The target was the thiol reductase thioredoxin from Exiguobacterium.

Target sequence: MATFQELTSIEAVRDFYLKQSASFIYISSPGCGVCASLFPQIEPILTNHPEFRSAHVDLSIVPGIVGEFSVFTAPALLFFFQGKEIHREARIVPIEPFTRKVEQLSRLVASIN

Starting nanobody, numbered sequentially along the chain: DVQLVESGGGLVQAGGSLRLSCAASGFTSSDLMMHWGRQAPGKGREWVSGIVLSSGRTAYASSVKGRFTISRDNAKNTLYLQMNNLKPEDTALYYCAKLSNDMLGTLYWGQGTQVTVSS

Nothing here was measured; all structures and binding effects were predicted by computation.

## Variant 1: L32H and L104Y

The L32H, L104Y variant was predicted to bind less avidly than the starting design, our first reference. Binder L32, in CDR1, had rested against target P30, L59 and S60, and L104, in CDR3, against target I92. With bulkier, more polar rings replacing both leucines, the nanobody could not be placed reliably, and either mutation could have been responsible.

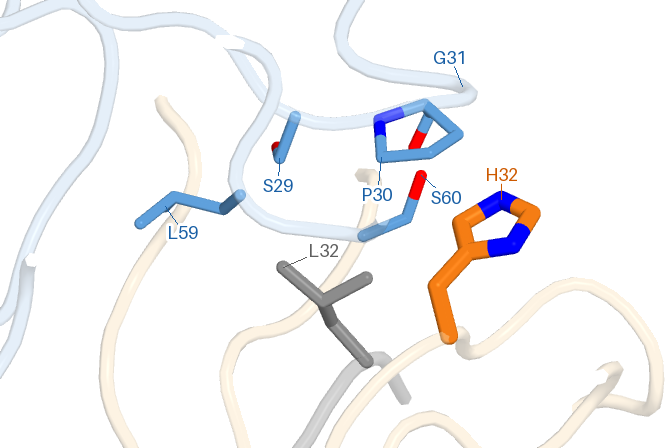
Binder L32H is shown near target P30, L59 and S60, with the old side chain gray, the new one orange and target residues blue. Throughout, dashed lines are the polar contacts of just the one model drawn; the description keeps to bonds found in a majority of the models.

## Variant 2: R57T and L99E

With R57T and L99E, the binder was predicted to hold far less tightly. In the reference, CDR2's R57 lay against target I61, while CDR3's L99 grazed target L59, F72 and T73. No dependable complex emerged, perhaps because a negative charge suited that largely nonpolar patch poorly, though losing the arginine could also have mattered.

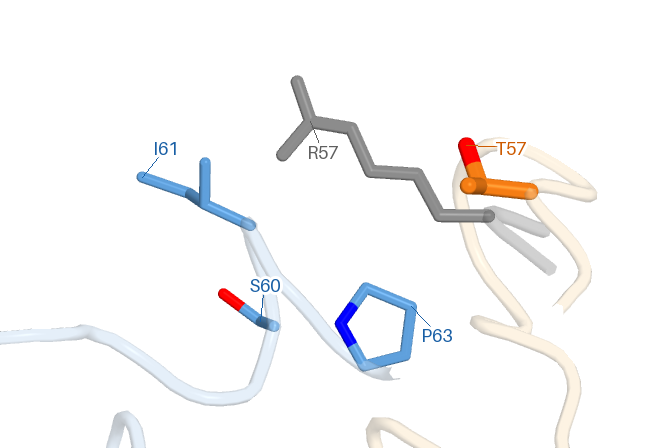
Binder R57T is shown beside target S60, I61 and P63.

## Variant 3: H35W and L99I

Making H35W and L99I was expected to compromise binding. Binder H35, in CDR1, had touched target V66, where tryptophan may have been too large, while isoleucine moved the branch at binder position 99 nearer the backbone. Without a trustworthy pose, neither effect could be checked.

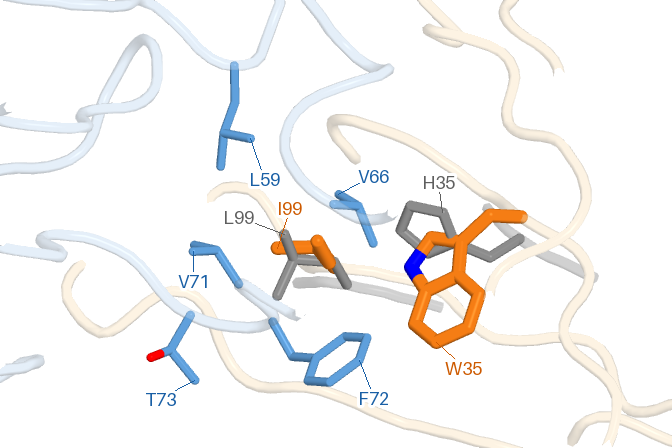
Binder H35W and L99I appear with target L59, V66, F72 and T73.

## Variant 4: V52G and L99D

As for V52G and L99D, predicted binding suffered badly, and the nanobody's placement was uncertain. Glycine removed the CDR2 side chain that had met target S60 and P63, and aspartate again brought an acid near target F72. Both were plausible costs.

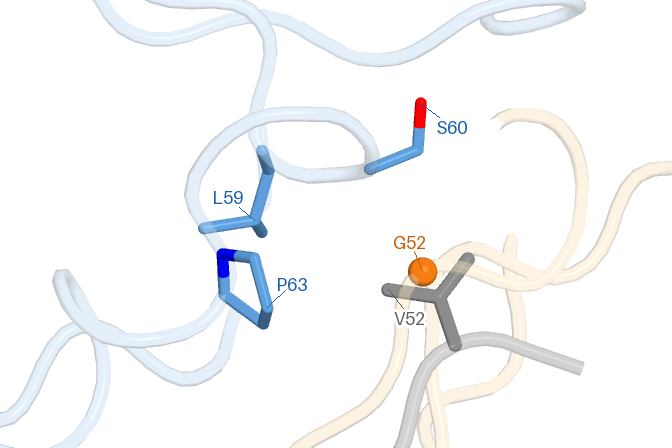
Binder V52G is shown with target L59, S60 and P63.

## Variant 5: R57S and L104Q

The R57S, L104Q variant was expected to bind far less avidly. The old side chains had leaned on target I61 and I92, respectively. Short serine and polar glutamine presumably offered those isoleucines less nonpolar surface, although there was no convincing structure to show it.

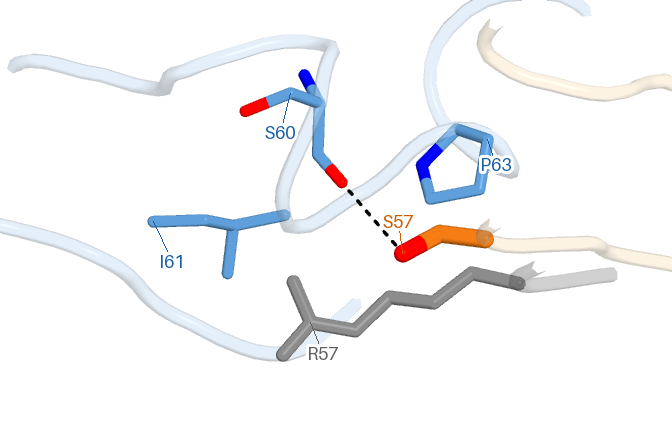
Binder R57S appears beside target S60, I61 and P63.

## Variant 6: G105Y and L107I

With G105Y and L107I, both in CDR3, the modelled binder held about as tightly as the reference. Binder G105 had only skimmed target F72, T73, A74 and R91, whereas tyrosine settled against T73 and A74. Isoleucine at 107 preserved the contact with target F72. The closer contact brought no net gain, so neither mutation was kept.

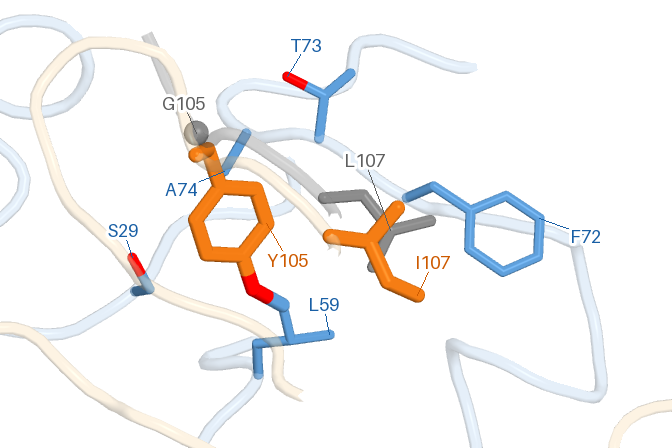
Binder G105Y and L107I are shown with target F72, T73 and A74.

## Variant 7: V52Y and L107Q

Introducing V52Y and L107Q was predicted to compromise binding severely. Tyrosine may have crowded target S60 and P63, where the compact valine had fitted, and glutamine was a more polar partner for target F72. No credible pose was available to separate these explanations.

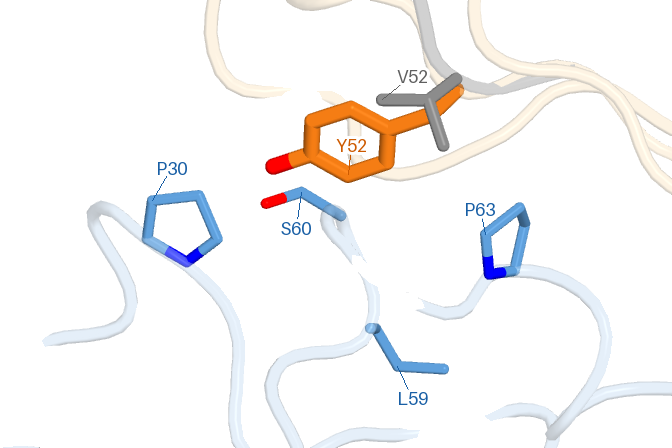
Binder V52Y, laid onto the reference pose, appears near target S60 and P63.

## Variant 8: R57Y

With R57Y alone, predicted binding suffered greatly, and the complex became uncertain. Here we could assign the loss to one position. A rigid ring apparently could not substitute for the long, flexible arginine alongside target I61.

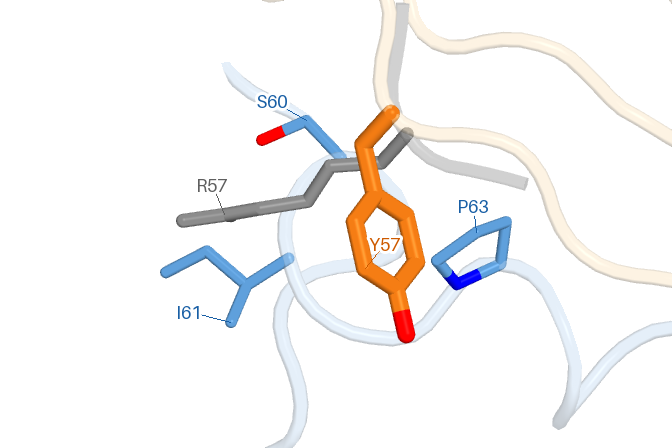
Binder R57Y is shown with target S60, I61 and P63.

## Variant 9: R57E

The R57E variant was also predicted to bind far less avidly. Glutamate shortened the side chain beside target I61 and reversed its charge, and no reliable arrangement was found. The arginine had shown no salt bridge, so the contacts did not establish charge as the cause.

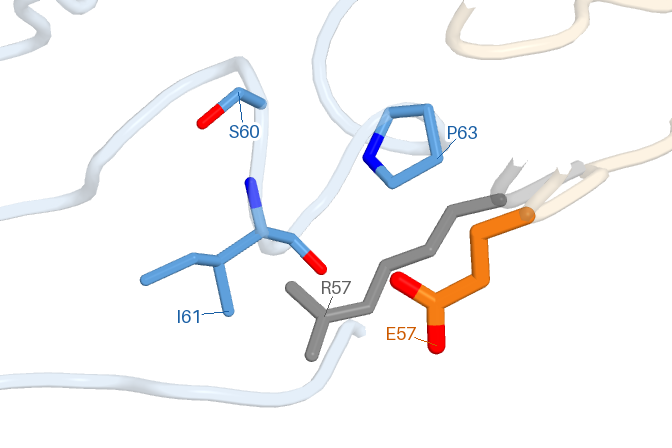
Binder R57E appears with target S60, I61 and P63.

## Variant 10: R57L and L99Y

With R57L and L99Y, the binder was predicted to hold more tightly, and this became the reference. Leucine at 57 touched target P63 as well as I61. Tyrosine at 99 lay against target F72 and T73 and hydrogen-bonded to the backbone of A74, where leucine had made only glancing contact with the patch.

Elsewhere, binder N101 gained a hydrogen bond to the backbone of target G31, while binder L32 and M33 lost touch with target L59 and V66, respectively. The tyrosine's fuller engagement was a plausible explanation, but neither mutation had been tested alone.

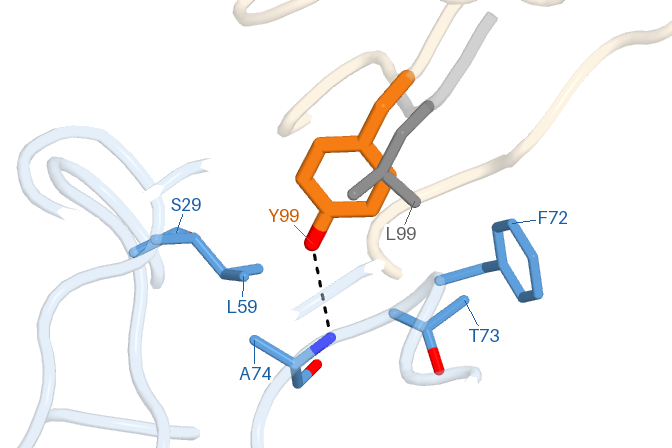
Binder L99Y is shown with target F72, T73 and A74.

## Variant 11: S55N

Adding S55N, in CDR2, was expected to weaken binding. Serine had made no lasting contact, and asparagine hydrogen-bonded to the backbone of target S60. However, binder L57 lost target P63, and binder N101 lost its bond to target G31. The new bond seemed not to repay those losses, and the reference stood.

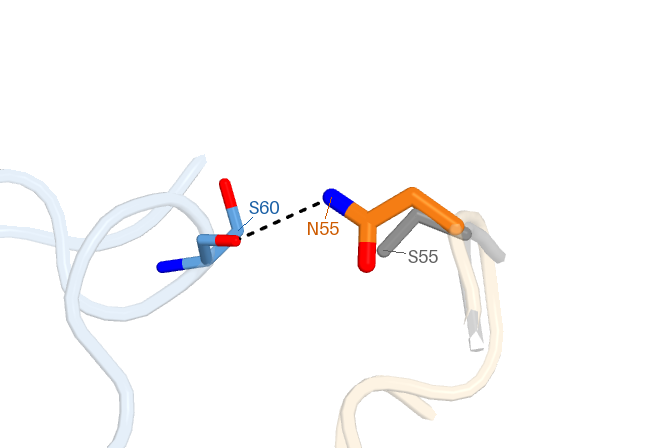
Binder S55N appears beside target S60.

## Variant 12: Y99D and L104V

Turning to Y99D and L104V, computed binding suffered heavily, with no well-defined complex. Aspartate removed the ring that had met target F72 and T73, whereas binder L104 had by now only brushed target A74 and R91. That made position 99 the likelier cause, though an unproven one.

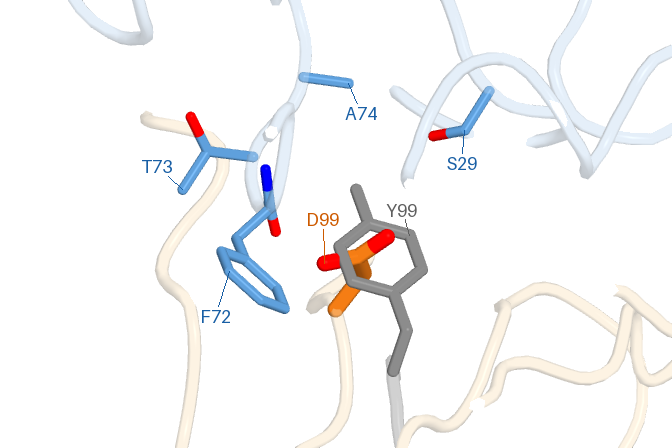
Binder Y99D is shown near target F72, T73 and A74.

## Variant 13: L32M and L107W

The L32M, L107W variant was predicted to bind far less avidly than the reference. These leucines had contacted target P30 and F72, respectively. Both replacements were still hydrophobic, which suggested a problem of size or shape, but the pose was too uncertain to locate it.

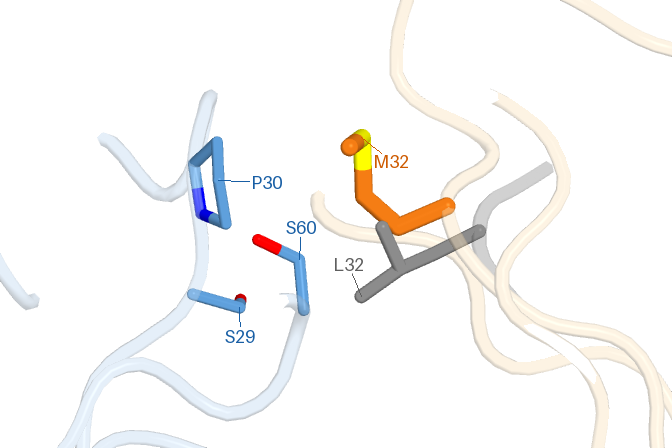
Binder L32M appears with target S29, P30 and S60.

## Variant 14: Y99K and L104I

With Y99K and L104I, the binder was expected to hold far less tightly, and it could not be positioned with confidence. Lysine put a positive charge where tyrosine had engaged target F72, T73 and A74. Charge of either sign thus seemed unwelcome there, although reshaping the lightly engaged binder L104 may have contributed.

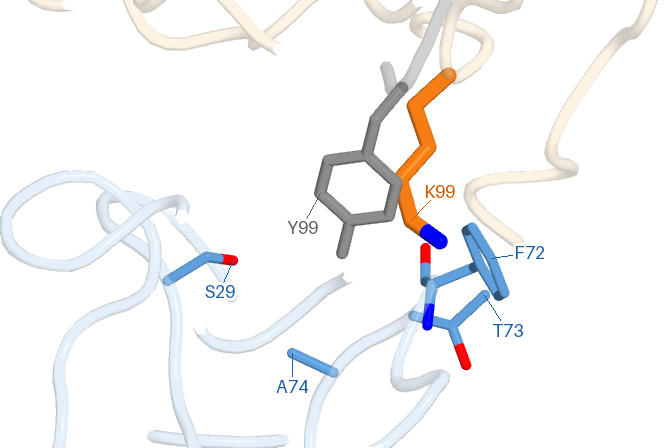
Binder Y99K, laid onto the reference pose, is shown near target F72, T73 and A74.

## Variant 15: S55N and Y99N

Making S55N and Y99N together was predicted to improve binding, and both were carried forward. Binder N55 again bonded to the backbone of target S60, while binder N99 exchanged the tyrosine's contacts for a hydrogen bond to the backbone of target F72.

Around them, binder L32 regained target L59, binder M33 traded target L59 for V66, and binder H35 reached target F72. Binder N101 gave up target G31 and C32. Since this variant differed from variant 11 only at position 99, Y99N earned credit when N55 was present. Perhaps the smaller, neutral side chain let CDR1 settle more favorably.

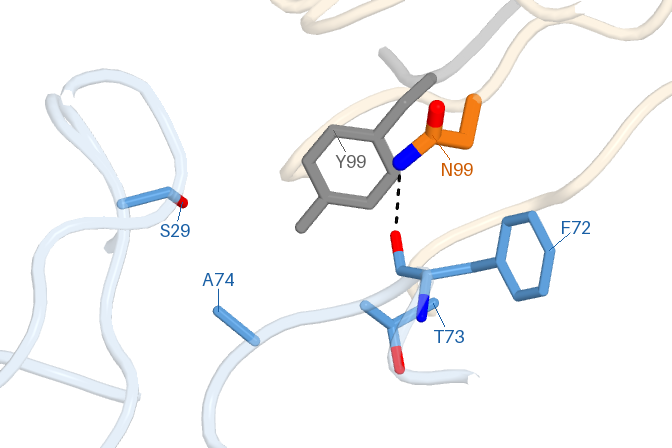
Binder Y99N appears with target F72, T73 and A74.

## Variant 16: L57R

With L57R, predicted binding improved, and the restored arginine was kept. It touched target I61 and P63, just as leucine had, so the contacts did not explain the gain. The result did suggest that variant 10 had improved despite its R57L, though the surrounding sequence differed.

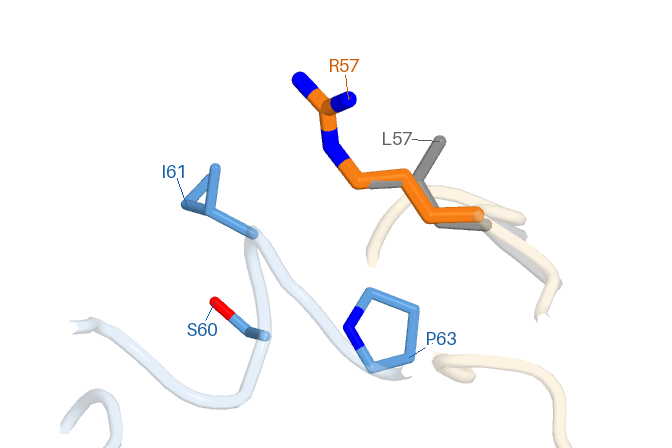
Binder L57R is shown beside target S60, I61 and P63.

## The resulting design

The best design overall was variant 16: DVQLVESGGGLVQAGGSLRLSCAASGFTSSDLMMHWGRQAPGKGREWVSGIVLSNGRTAYASSVKGRFTISRDNAKNTLYLQMNNLKPEDTALYYCAKNSNDMLGTLYWGQGTQVTVSS

It differed from the start only by S55N and L99N, yet was predicted to bind far better, with moderate confidence in the modelled interface.

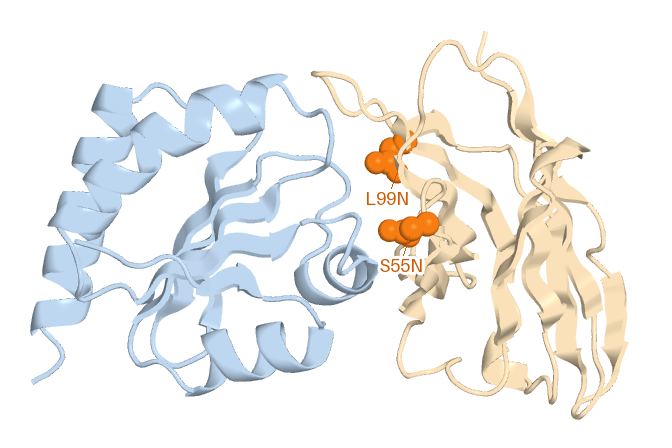
The whole final complex shows the target in pale blue and the binder in pale orange, with side chains that differ from the start as orange spheres.

## What this target wanted

So what did the predictions favor? Over target S60 to G67, they favored close side-chain packing from binder M33, H35, V52, R57, A59 and framework W47. Binder L32 lay against target S29 and L59, and binder H35, W47 and L107 gathered around target F72. Arginine was preferred at binder position 57, with leucine workable, and an aliphatic side chain suited 107.

They also favored neutral side chains able to hydrogen-bond to the target's backbone: binder N99 to target F72, binder N101 to target P30, alongside its bond to S29, and binder N55 to target S60. That last asparagine belonged to an improvement only in company with N99, and its own benefit was never shown.

The clearest things to avoid were tyrosine and glutamate at binder position 57. Paired mutations argued, less directly, against small polar residues there, charge at 99, glycine or tyrosine at 52, tryptophan at 35, tryptophan or glutamine at 107, and the replacements tried for L32 and L104. An added contact was no guarantee of better predicted binding, and each had to be weighed against what shifted around it.